Designing an antibody Fv against an Arenimonas STAS/SEC14 domain-containing protein

The surface this Fv covers on the Arenimonas STAS/SEC14 domain-containing protein centers on a helix rich in charged residues and histidines. It extends to the N-terminal strand on one side and to an acidic loop on the other. Every structure and every effect on binding described here is computed, not measured.

Target sequence: MTWKVQYLADEDVVQVTAQGLHDRAMLRELTRDAVAAGHRHGTPRFLIDHRLTRLALGTAEIFDMPKRGEDAGFGNQLRIAILIDADGPARADFEFYAVQCGNLGIHFMRLFFDRDQAMEWLKSDRRPPG

Starting design: VH: EVKLEESGGGLVQPGGSMKLSCVASGFTFKNVLMNWVRQSPEKGLEWVAEILILEYDGVTYYAESVKGRFTISSDKSKRSVYLQMNNLRAEDTGIYFCSLWKKPFLYWGQGTLVTVSS VL: QAVVTQESALTTSPGETVTLTCRSSTGAITKSNSPNWVQEKPDHLFTGLIGGTSNRVPGVPARFSGSLIGDKAALTITGAQTDDEAIYFCALPLTSGAVFGGGTKLTVL

Predicted starting complex, target first:
């Protein structure tokens, strides 16, 4: 396994810690494992820590990632923080993904460089502007 | 109200096959985690298999004791979860329950008896 | 493999407070393990009571409460009733599936 799933009870967050090279199939499996853990522990809040992740994705695959995430169980009923390394090799790919999410009106996912900021956003009960 | 109704149990010989069904109602049948759990006198309650039901497919998980022999599946149009059991053994004998994780609670059906005996 | 251990049997009387416990072989049970409590009545009628350590399933009487006591999960019945005579199981979700305790048979005399 190149990822680990934990439930952080004090924060009421499922944390996924990923590392190494990830292709489309691995990201799909990671997402599905996270969603299943959300059901087991009863939380809609996810921190996906990709600071040690490299992506093996082409441009077309990144462009399609928002749809692939929805197919894997991510959706507007959830709140998903993706934590990335500001100096890491995957930053541009994740930022492209985030731009594509914004273009599609997807607001349940957000990128962060700072874990504390990610956790603060996950704890917020504010809804995105309608 | 959540309602889970199992069927398909009965008597089967070792090495045989059997398919259990679970019909579900009272909740949206997508983005849910459903299970088969069995009860036997020897092992008590034992988790068997799990399916995360998604929009277009499902993700499956299995207990080591049944991996390769049992297959969990779903049919969203029939609001049903299935357990295909192959190469059955005496230790597979028990009452099989369909169950549902619905934040943060576990809901149960009434069970169906599977007896594996010569 | 995790083993979940519960008292095999307990006896109480109507009106008394009784506490059932649940211990894991892999370490202390915490809120992060999200312990669940389930009641079995004849004939194999299973009803969820507590999820996520202390969250009561809607419709479950307030005399049932879940908590952590030291390294163990606990189910407390405050003011036990004769209708509470049942077998009570602790369940711990895992990375996939769950592990169940052997159950505690509660007798109310």
């Amino acid at each position: 396994m190149t990822w680990k799933v934990q439930y952080l009870a004090d924060e009421d967050v499922v944390q996924v810690t990923a590392q190494g090279l990830h292709d489309r199939a691995m990201l799909r499996e990671l997402t599905r494992d996270a969603v299943a853990a959300g059901h087991r522990h009863g939380t809609p809040r996810f921190l996906i820590d990709h600071r040690l992740t490299r992506l093996a994705l082409g441009t077309a695959e990144i462009f399609d990632m928002p749809k692939r995430g929805e197919d894997a169980g991510f959706g507007n009923q959830l709140r998903i923080a993706i934590l990335i390394d500001a100096d890491g090799p995957a930053r541009a790919d994740f930022e492209f993904y985030a731009v594509q999410c914004g273009n599609l009106g997807i607001h349940f996912m957000r990128l962060f460089f700072d874990r504390d900021q990610a956790m603060e956003w996950l704890k917020s009960d504010r809804r995105p502007p309608g | 109200e959540v309602k889970l109704e199992e069927s398909g149990g009965g008597l089967v010989q070792p090495g045989g096959s059997m398919k259990l069904s679970c019909v579900a109602s009272g909740f949206t049948f997508k983005n849910v985690l459903m299970n088969w759990v069995r009860q036997s006198p020897e092992k008590g309650l034992e988790w068997v298999a799990e399916i995360l039901i998604l929009e277009y497919d499902g993700v499956t998980y299995y207990a080591e004791s049944v991996k390769g022999r049992f297959t969990i599946s779903s049919d969203k149009s029939k609001r049903s979860v299935y357990l295909q059991m192959n190469n059955l053994r005496a230790e597979d004998t028990g009452i099989y329950f369909c169950s549902l994780w619905k934040k943060p609670f576990l809901y149960w059906g009434q069970g169906t008896l599977v007896t594996v005996s010569s | 493999q995790a083993v979940v251990t519960q008292e095999s049997a307990l006896t109480t009387s109507p009106g008394e407070t009784v506490t059932l416990t649940c211990r894991s072989s892999t370490g202390a049970i915490t809120k992060s393990n999200s312990p669940n409590w389930v009641q079995e009545k004849p004939d194999h009628l299973f009803t969820g009571l507590i999820g996520g350590t202390s969250n009561r399933v809607p419709g479950v009487p307030a005399r049932f409460s879940g908590s952590l006591i030291g390294d163990k999960a606990a189910l407390t019945i405050t003011g036990a009733q004769t209708d509470d005579e049942a077998i009570y199981f602790c369940a711990l979700p895992l990375t996939s599936g769950a592990v169940f305790g052997g159950g505690t048979k509660l007798t109310v005399l």

The prefixes H: and L: mark the binder's heavy and light chains, and residues without a prefix belong to the target. Numbering runs sequentially along each chain instead of following an antibody scheme. Each mutant is built on and compared with the working design, the best one up to that point.

At the start, the target's Arg40 forms a salt bridge with H:Glu50, lies against H:Leu33, H:Trp101 and L:Pro93, and hydrogen-bonds to the backbone of L:Thr95. CDR-H2 covers Arg32, while CDR-L1 reaches Tyr7, Ala9 and His41.

Mutant 1. Predicted affinity for the variant combining H:N31D, H:L33F, H:L52M and L:N33L goes down sharply. In the starting design, H:Asn31 of CDR-H1 hydrogen-bonds to His39 through its backbone, and H:Leu33 rests on Ala36, His39 and Arg40. H:Leu52 of CDR-H2 lies against Arg32 and Val35, while L:Asn33 only grazes His41. The mutant has no reliable modelled pose, so its contacts are unknown. Reshaping both leucines may spoil their fit to the helix, but no single mutation can be blamed. The starting design stays.

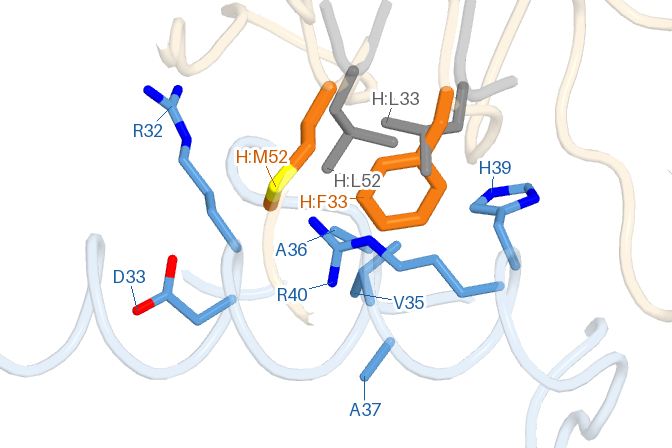
H:L33F and H:L52M laid onto the earlier pose near Arg32, Val35, Ala36, His39 and Arg40, with old side chains in gray, new ones in orange and target residues in blue. Only one of the repeated predictions is pictured each time, with dashes for its possible hydrogen bonds; the discussion ignores those that don't recur across predictions.

Mutant 2. Bottom line on H:D57E: predicted binding is essentially unaffected. H:Asp57 in CDR-H2 forms a salt bridge with Arg32, and the longer glutamate keeps it while also reaching Arg28. The added pairing brings no evident benefit, perhaps because exposed charges on flexible side chains are already well satisfied by water. The mutation is not kept.

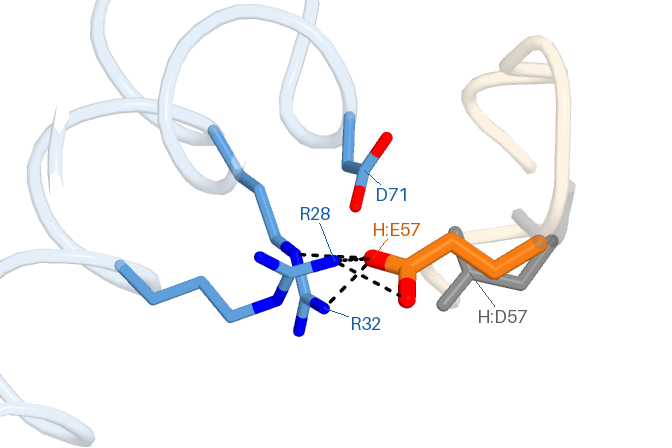
H:D57E with Arg28, Arg32 and Asp71.

Mutant 3. L:S96R strengthens predicted binding to the target. The serine in CDR-L3 has only marginal contact with Arg40, whereas the arginine forms salt bridges with Glu29 and Asp33. Nearby, L:Thr95 gains packing on Val5, and the backbone of L:Gly97 gains a hydrogen bond to Arg40. A long, positive side chain probably suits this spot because the acidic residues sit a turn apart on the helix and can share it. This mutant becomes the working design.

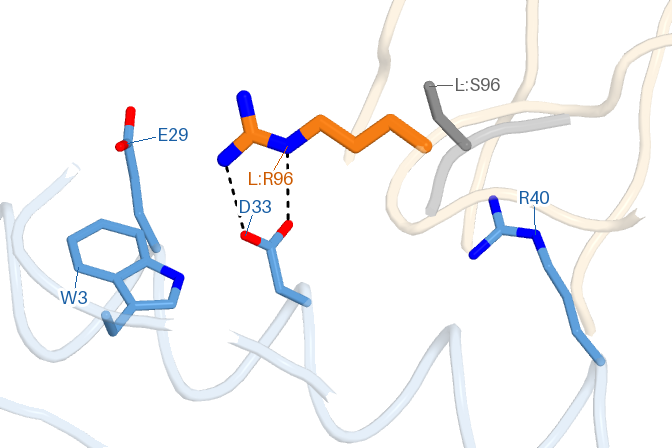
L:S96R with Trp3, Glu29, Asp33 and Arg40.

Mutant 4. With L:S32F applied, binding to the target is expected to be greatly reduced. L:Ser32 in CDR-L1 sits against Tyr7 and hydrogen-bonds to the backbone of Tyr7 and Ala9. No dependable pose emerges with phenylalanine. Its ring cannot make the hydroxyl's hydrogen bonds and may be too large to sit so close to the target's main chain. Serine stays.

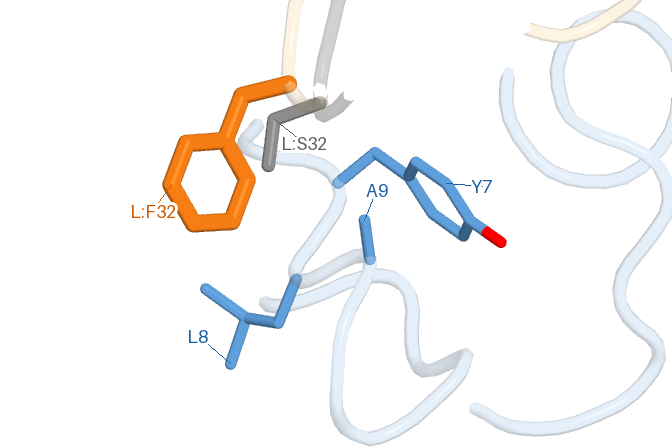
L:S32F laid onto the earlier pose beside Tyr7, Leu8 and Ala9.

Mutant 5. H:V32E is tried, and modelled binding holds about steady. Both the valine and the glutamate at this CDR-H1 position merely brush His39. The new charge finds no partner, which suggests that this side chain has little part in the interface. The working design is unchanged.

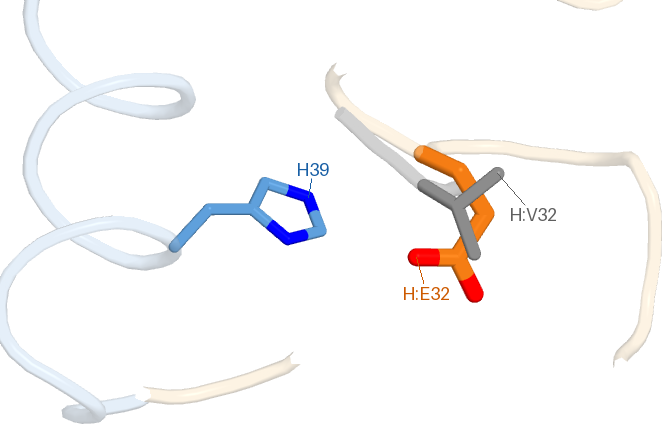
H:V32E beside His39.

Mutant 6. Predicted affinity for the variant with H:L33F, H:L54I, L:N33G and L:G97D goes down. The pose shifts, although H:Phe33 still covers Ala36, His39 and Arg40 as the leucine does. In CDR-H2, H:Leu54 lies on Ala72 and Gly73, but the isoleucine meets His39 instead. L:Gly33 loses the asparagine's light touch on His41, and L:Asp97 lacks the glycine's backbone hydrogen bond to Arg40.

H:Asn31 also trades its hydrogen bond to His39 for packing, H:Leu52 moves from Val35 toward Ala36 and His39, and H:Trp101 leaves Arg40. A looser hold on Arg40 is a plausible cause, but the mutations cannot be judged separately. None is kept.

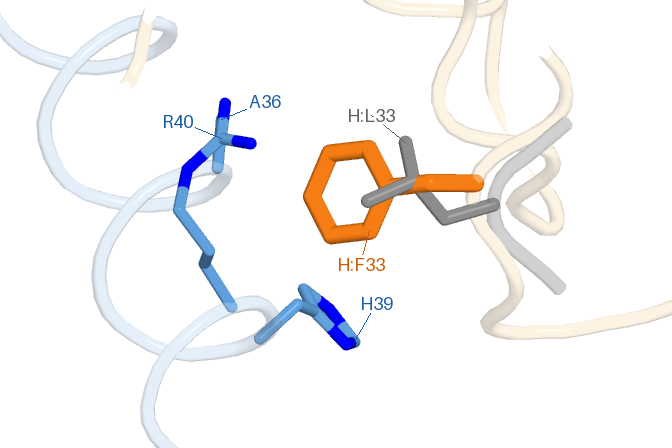
H:L33F with Ala36, His39 and Arg40, the old binder laid onto the new pose.

Mutant 7. Bottom line on H:L54K, H:D57Y, L:N33D and L:S34L together: far poorer predicted binding. The mutant cannot be placed on the target with confidence. It replaces the leucine that lies on Ala72 and Gly73, the aspartate paired with Arg32, the asparagine at the fringe of His41, and the serine that packs and hydrogen-bonds with His41. Tyrosine cannot form that salt bridge, and a leucine side chain cannot form that hydrogen bond. Either loss might contribute, as might the new charges. The working design stands.

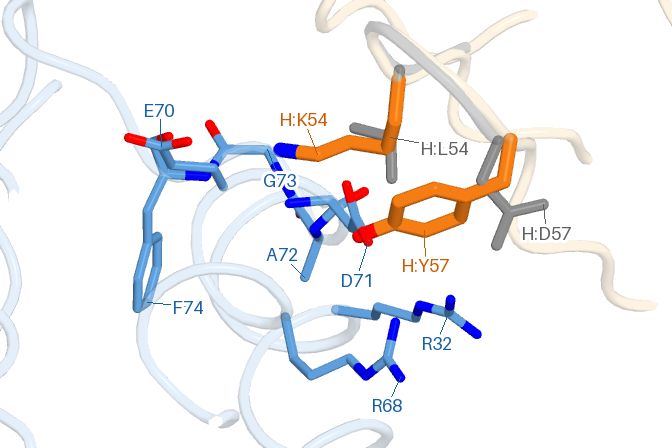
H:L54K and H:D57Y laid onto the earlier pose near Arg32, Arg68 and the stretch from Glu70 to Phe74.

Mutant 8. L:S32P greatly weakens predicted binding to the target. As with phenylalanine, there is no trustworthy pose to inspect. Proline removes the hydroxyl that faces the backbone of Tyr7 and Ala9, and it also constrains the loop. Since two very differently shaped nonpolar residues fare badly here, the loss of a polar group is a likely common cause. Serine again stays.

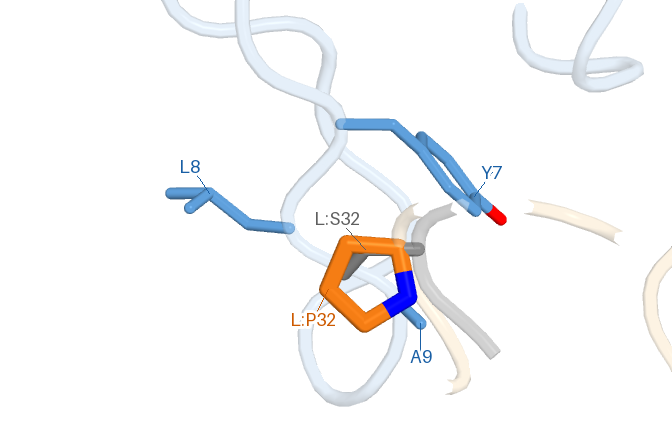
L:S32P with Tyr7, Leu8 and Ala9.

Mutant 9. With H:Y56D, H:V59T, H:K103H and L:P93I applied, binding is expected to be much reduced. In the working design, H:Tyr56 has no consistent contact, H:Val59 rests on Arg32, H:Lys103 of CDR-H3 lies along His39 and Gly42, and L:Pro93 sits against Arg40. The mutant's pose is too uncertain for contacts to explain the result. Replacing the proline could reshape CDR-L3 beside Arg40, but that is only one possibility. The set is dropped.

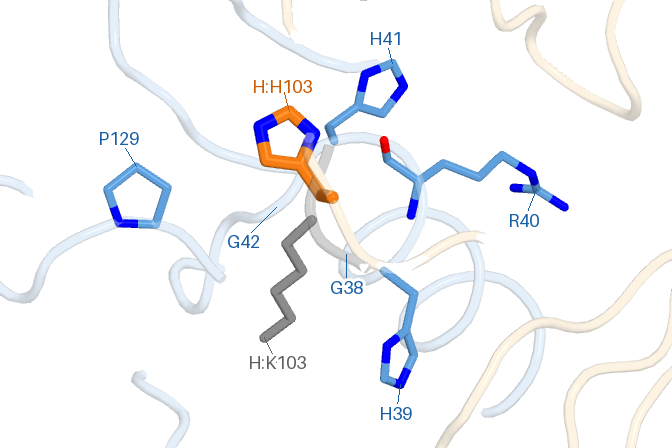
H:K103H with the stretch from Gly38 to Gly42, and Pro129.

Mutant 10. H:P104G is tried, and modelled binding rises sharply. The proline in CDR-H3 only skims the end of the helix, from His39 to Gly42, whereas the glycine makes a backbone-to-backbone hydrogen bond with His39. Glycine has the amide hydrogen that proline lacks and allows more backbone angles, which probably lets the loop settle against the target's main chain.

The framework residue H:Tyr61 also gains a hydrogen bond to Glu29. H:Lys103 loses its packing on His39 and Gly42, and L:Gly97 its bond to Arg40, so those contacts appear dispensable in this setting. H:P104G joins L:S96R in the working design.

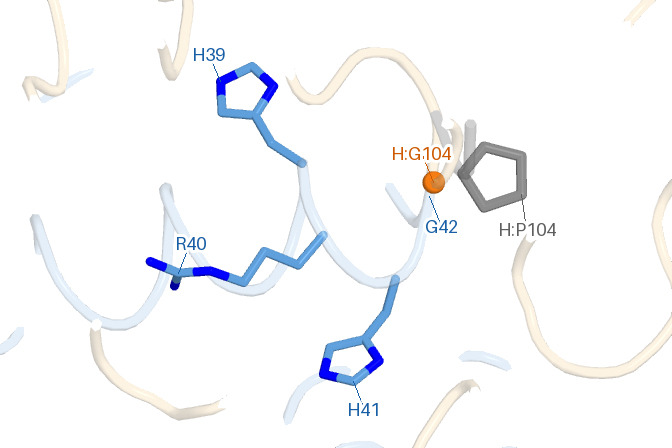
H:P104G with His39, Arg40, His41 and Gly42.

Mutant 11. Predicted affinity for the L:K31E variant stays about the same. The lysine in CDR-L1 makes glancing contact with Tyr7 and Ala9, and the glutamate ends up close to the similarly charged Asp10. Any repulsion seems to cost little, perhaps because water screens it at the rim of the interface. Lysine is retained.

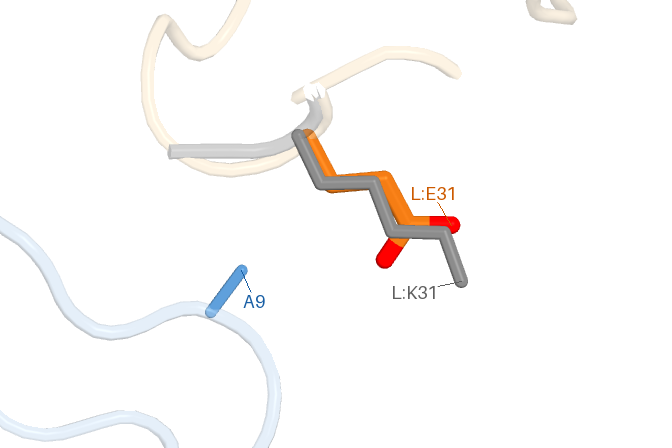
L:K31E beside Ala9.

Mutant 12. Bottom line on H:K30Y: computed binding is largely unaffected. H:Lys30 in CDR-H1 has no lasting contact with the target, and the tyrosine only just reaches Glu70 and Gly73. The ring is apparently too far out to bury useful surface. It is not carried forward.

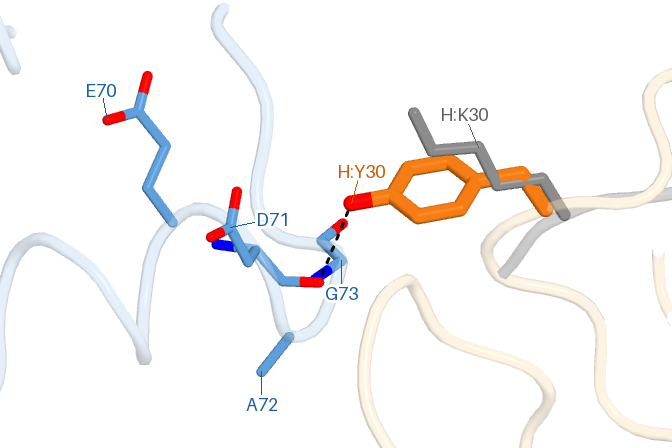
H:K30Y with Glu70, Asp71, Ala72 and Gly73.

Mutant 13. Together, H:N31F, H:G58I, H:V59W and L:S32D strengthen predicted binding to the target. H:Phe31 gives up the asparagine's backbone hydrogen bond to His39 and lies on Glu70, Ala72 and Gly73. H:Trp59 extends the valine's contact with Arg32 across Arg28 and Glu29. H:58 makes no stable contact as either glycine or isoleucine. L:Asp32 keeps a hydrogen bond to the Ala9 backbone and packs on Tyr7, though the serine's bond to the Tyr7 backbone is gone.

Around Arg32, H:Glu50 gains a salt bridge and H:Tyr61 gains packing, while H:Asp57 and H:Leu54 let go. H:Trp101 leaves His39, and H:Glu55 gains a backbone hydrogen bond to Glu70. Aromatic rings suit both a loop of small residues and the long stems of charged side chains, and aspartate keeps L:32 small and polar. These are plausible explanations, but the credit belongs to the set, and all four mutations enter the working design.

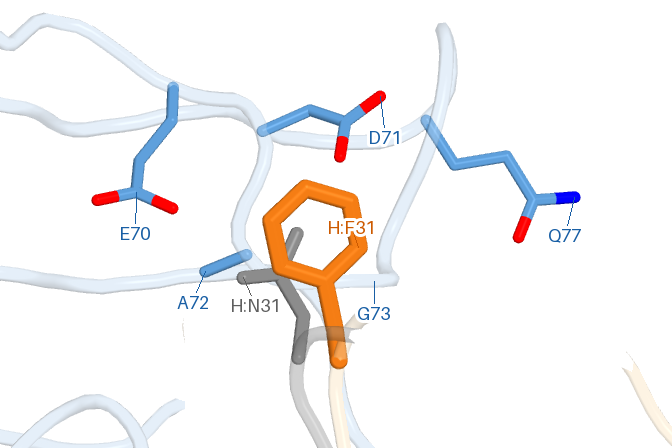
H:N31F with Glu70, Asp71, Ala72, Gly73 and Gln77.

Mutant 14. With L:T95G applied, binding is expected to be reduced. Glycine preserves this CDR-L3 position's backbone hydrogen bonds to Arg32 and Arg40 but loses the threonine's packing on Val5 and Asp33. Across the interface, H:Phe31 and H:Glu55 lose their packing and backbone hydrogen bond, respectively, with Glu70. The threonine side chain probably fills space between strand and helix and may steady the pose. It stays.

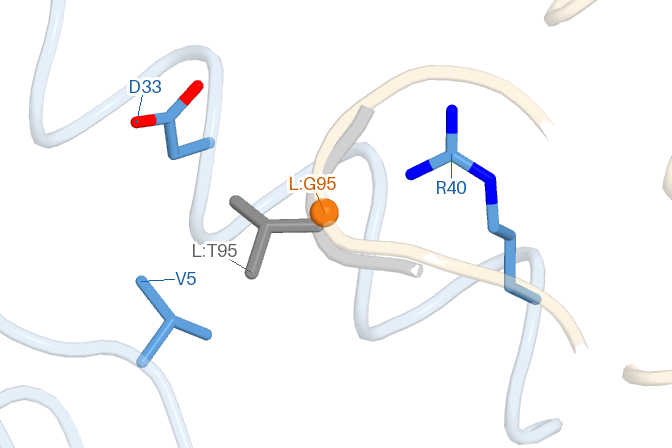
L:T95G with Val5, Asp33 and Arg40.

Mutant 15. L:S34K is tried, and modelled binding drops steeply. The serine in CDR-L1 both packs against His41 and hydrogen-bonds to it, while the lysine packs on His41 and Tyr7 without that bond. The heavy chain is disturbed too: H:Glu50 and H:Leu52 lose Arg32, and H:Glu55 loses its bond to Glu70 and sits near the like charge of Asp71. New packing of H:Leu52 on Ala36 and L:Lys31 on Ala9 does not compensate. The site seems to need a short hydrogen-bonding side chain, which also fits mutant 7, though leucine is not tested alone there. Serine is retained.

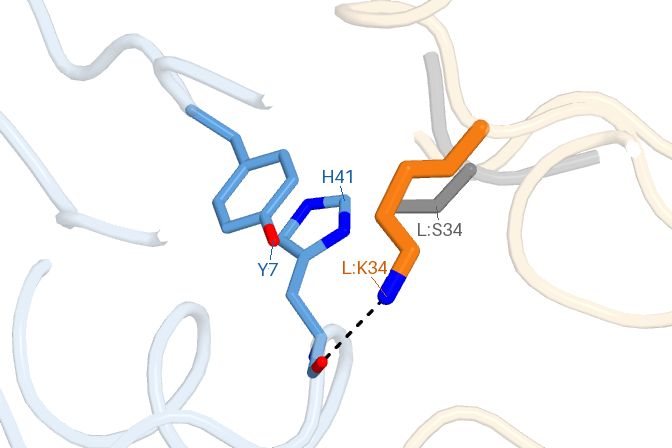
L:S34K with Tyr7 and His41.

The best design overall is mutant 13, which carries L:S96R, H:P104G, H:N31F, H:G58I, H:V59W and L:S32D. Its predicted binding is far better than the starting design's, and its interface is modelled with confidence.

Final design: VH: EVKLEESGGGLVQPGGSMKLSCVASGFTFKFVLMNWVRQSPEKGLEWVAEILILEYDIWTYYAESVKGRFTISSDKSKRSVYLQMNNLRAEDTGIYFCSLWKKGFLYWGQGTLVTVSS VL: QAVVTQESALTTSPGETVTLTCRSSTGAITKDNSPNWVQEKPDHLFTGLIGGTSNRVPGVPARFSGSLIGDKAALTITGAQTDDEAIYFCALPLTRGAVFGGGTKLTVL

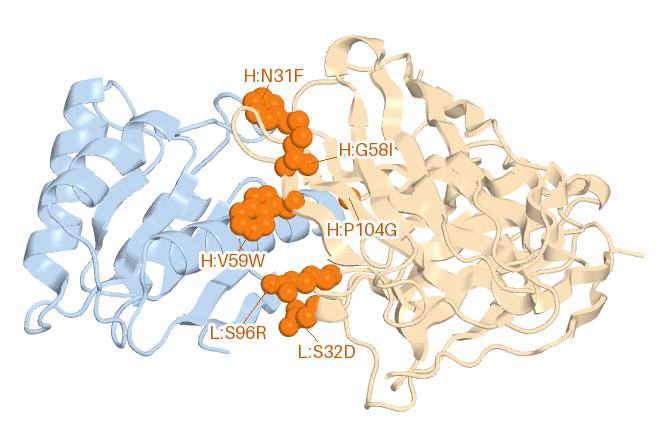
The whole final complex, with the target in pale blue, the binder in pale orange and the side chains that differ from the start as orange spheres.

The predictions favor a binder that surrounds the helix's Arg32 and Arg40. In the final design, the acidic H:Glu50 pairs with both, and the CDR-L3 backbone hydrogen-bonds to them. H:Leu33, H:Leu52, H:Trp101 and L:Pro93 supply nonpolar packing, and H:Asp57 pairs with Arg28, although none of these four nonpolar positions is tested alone. The clearest support is for arginine at L:96 facing Glu29 and Asp33, glycine at H:104 beside the His39 backbone, and threonine at L:95 against Val5. Aromatics at H:31 and H:59, covering the Glu70 loop and the Arg28 to Arg32 stretch, are favored as part of a set.

In CDR-L1, the predictions favor small polar side chains: serine or aspartate at L:32 against the backbone around Ala9, and serine at L:34 against His41. They argue against phenylalanine or proline at L:32, lysine at L:34, glycine at L:95 and proline at H:104. The substitutions tried at the peripheral H:30, H:32 and L:31 make little predicted difference, as does lengthening the acid at H:57.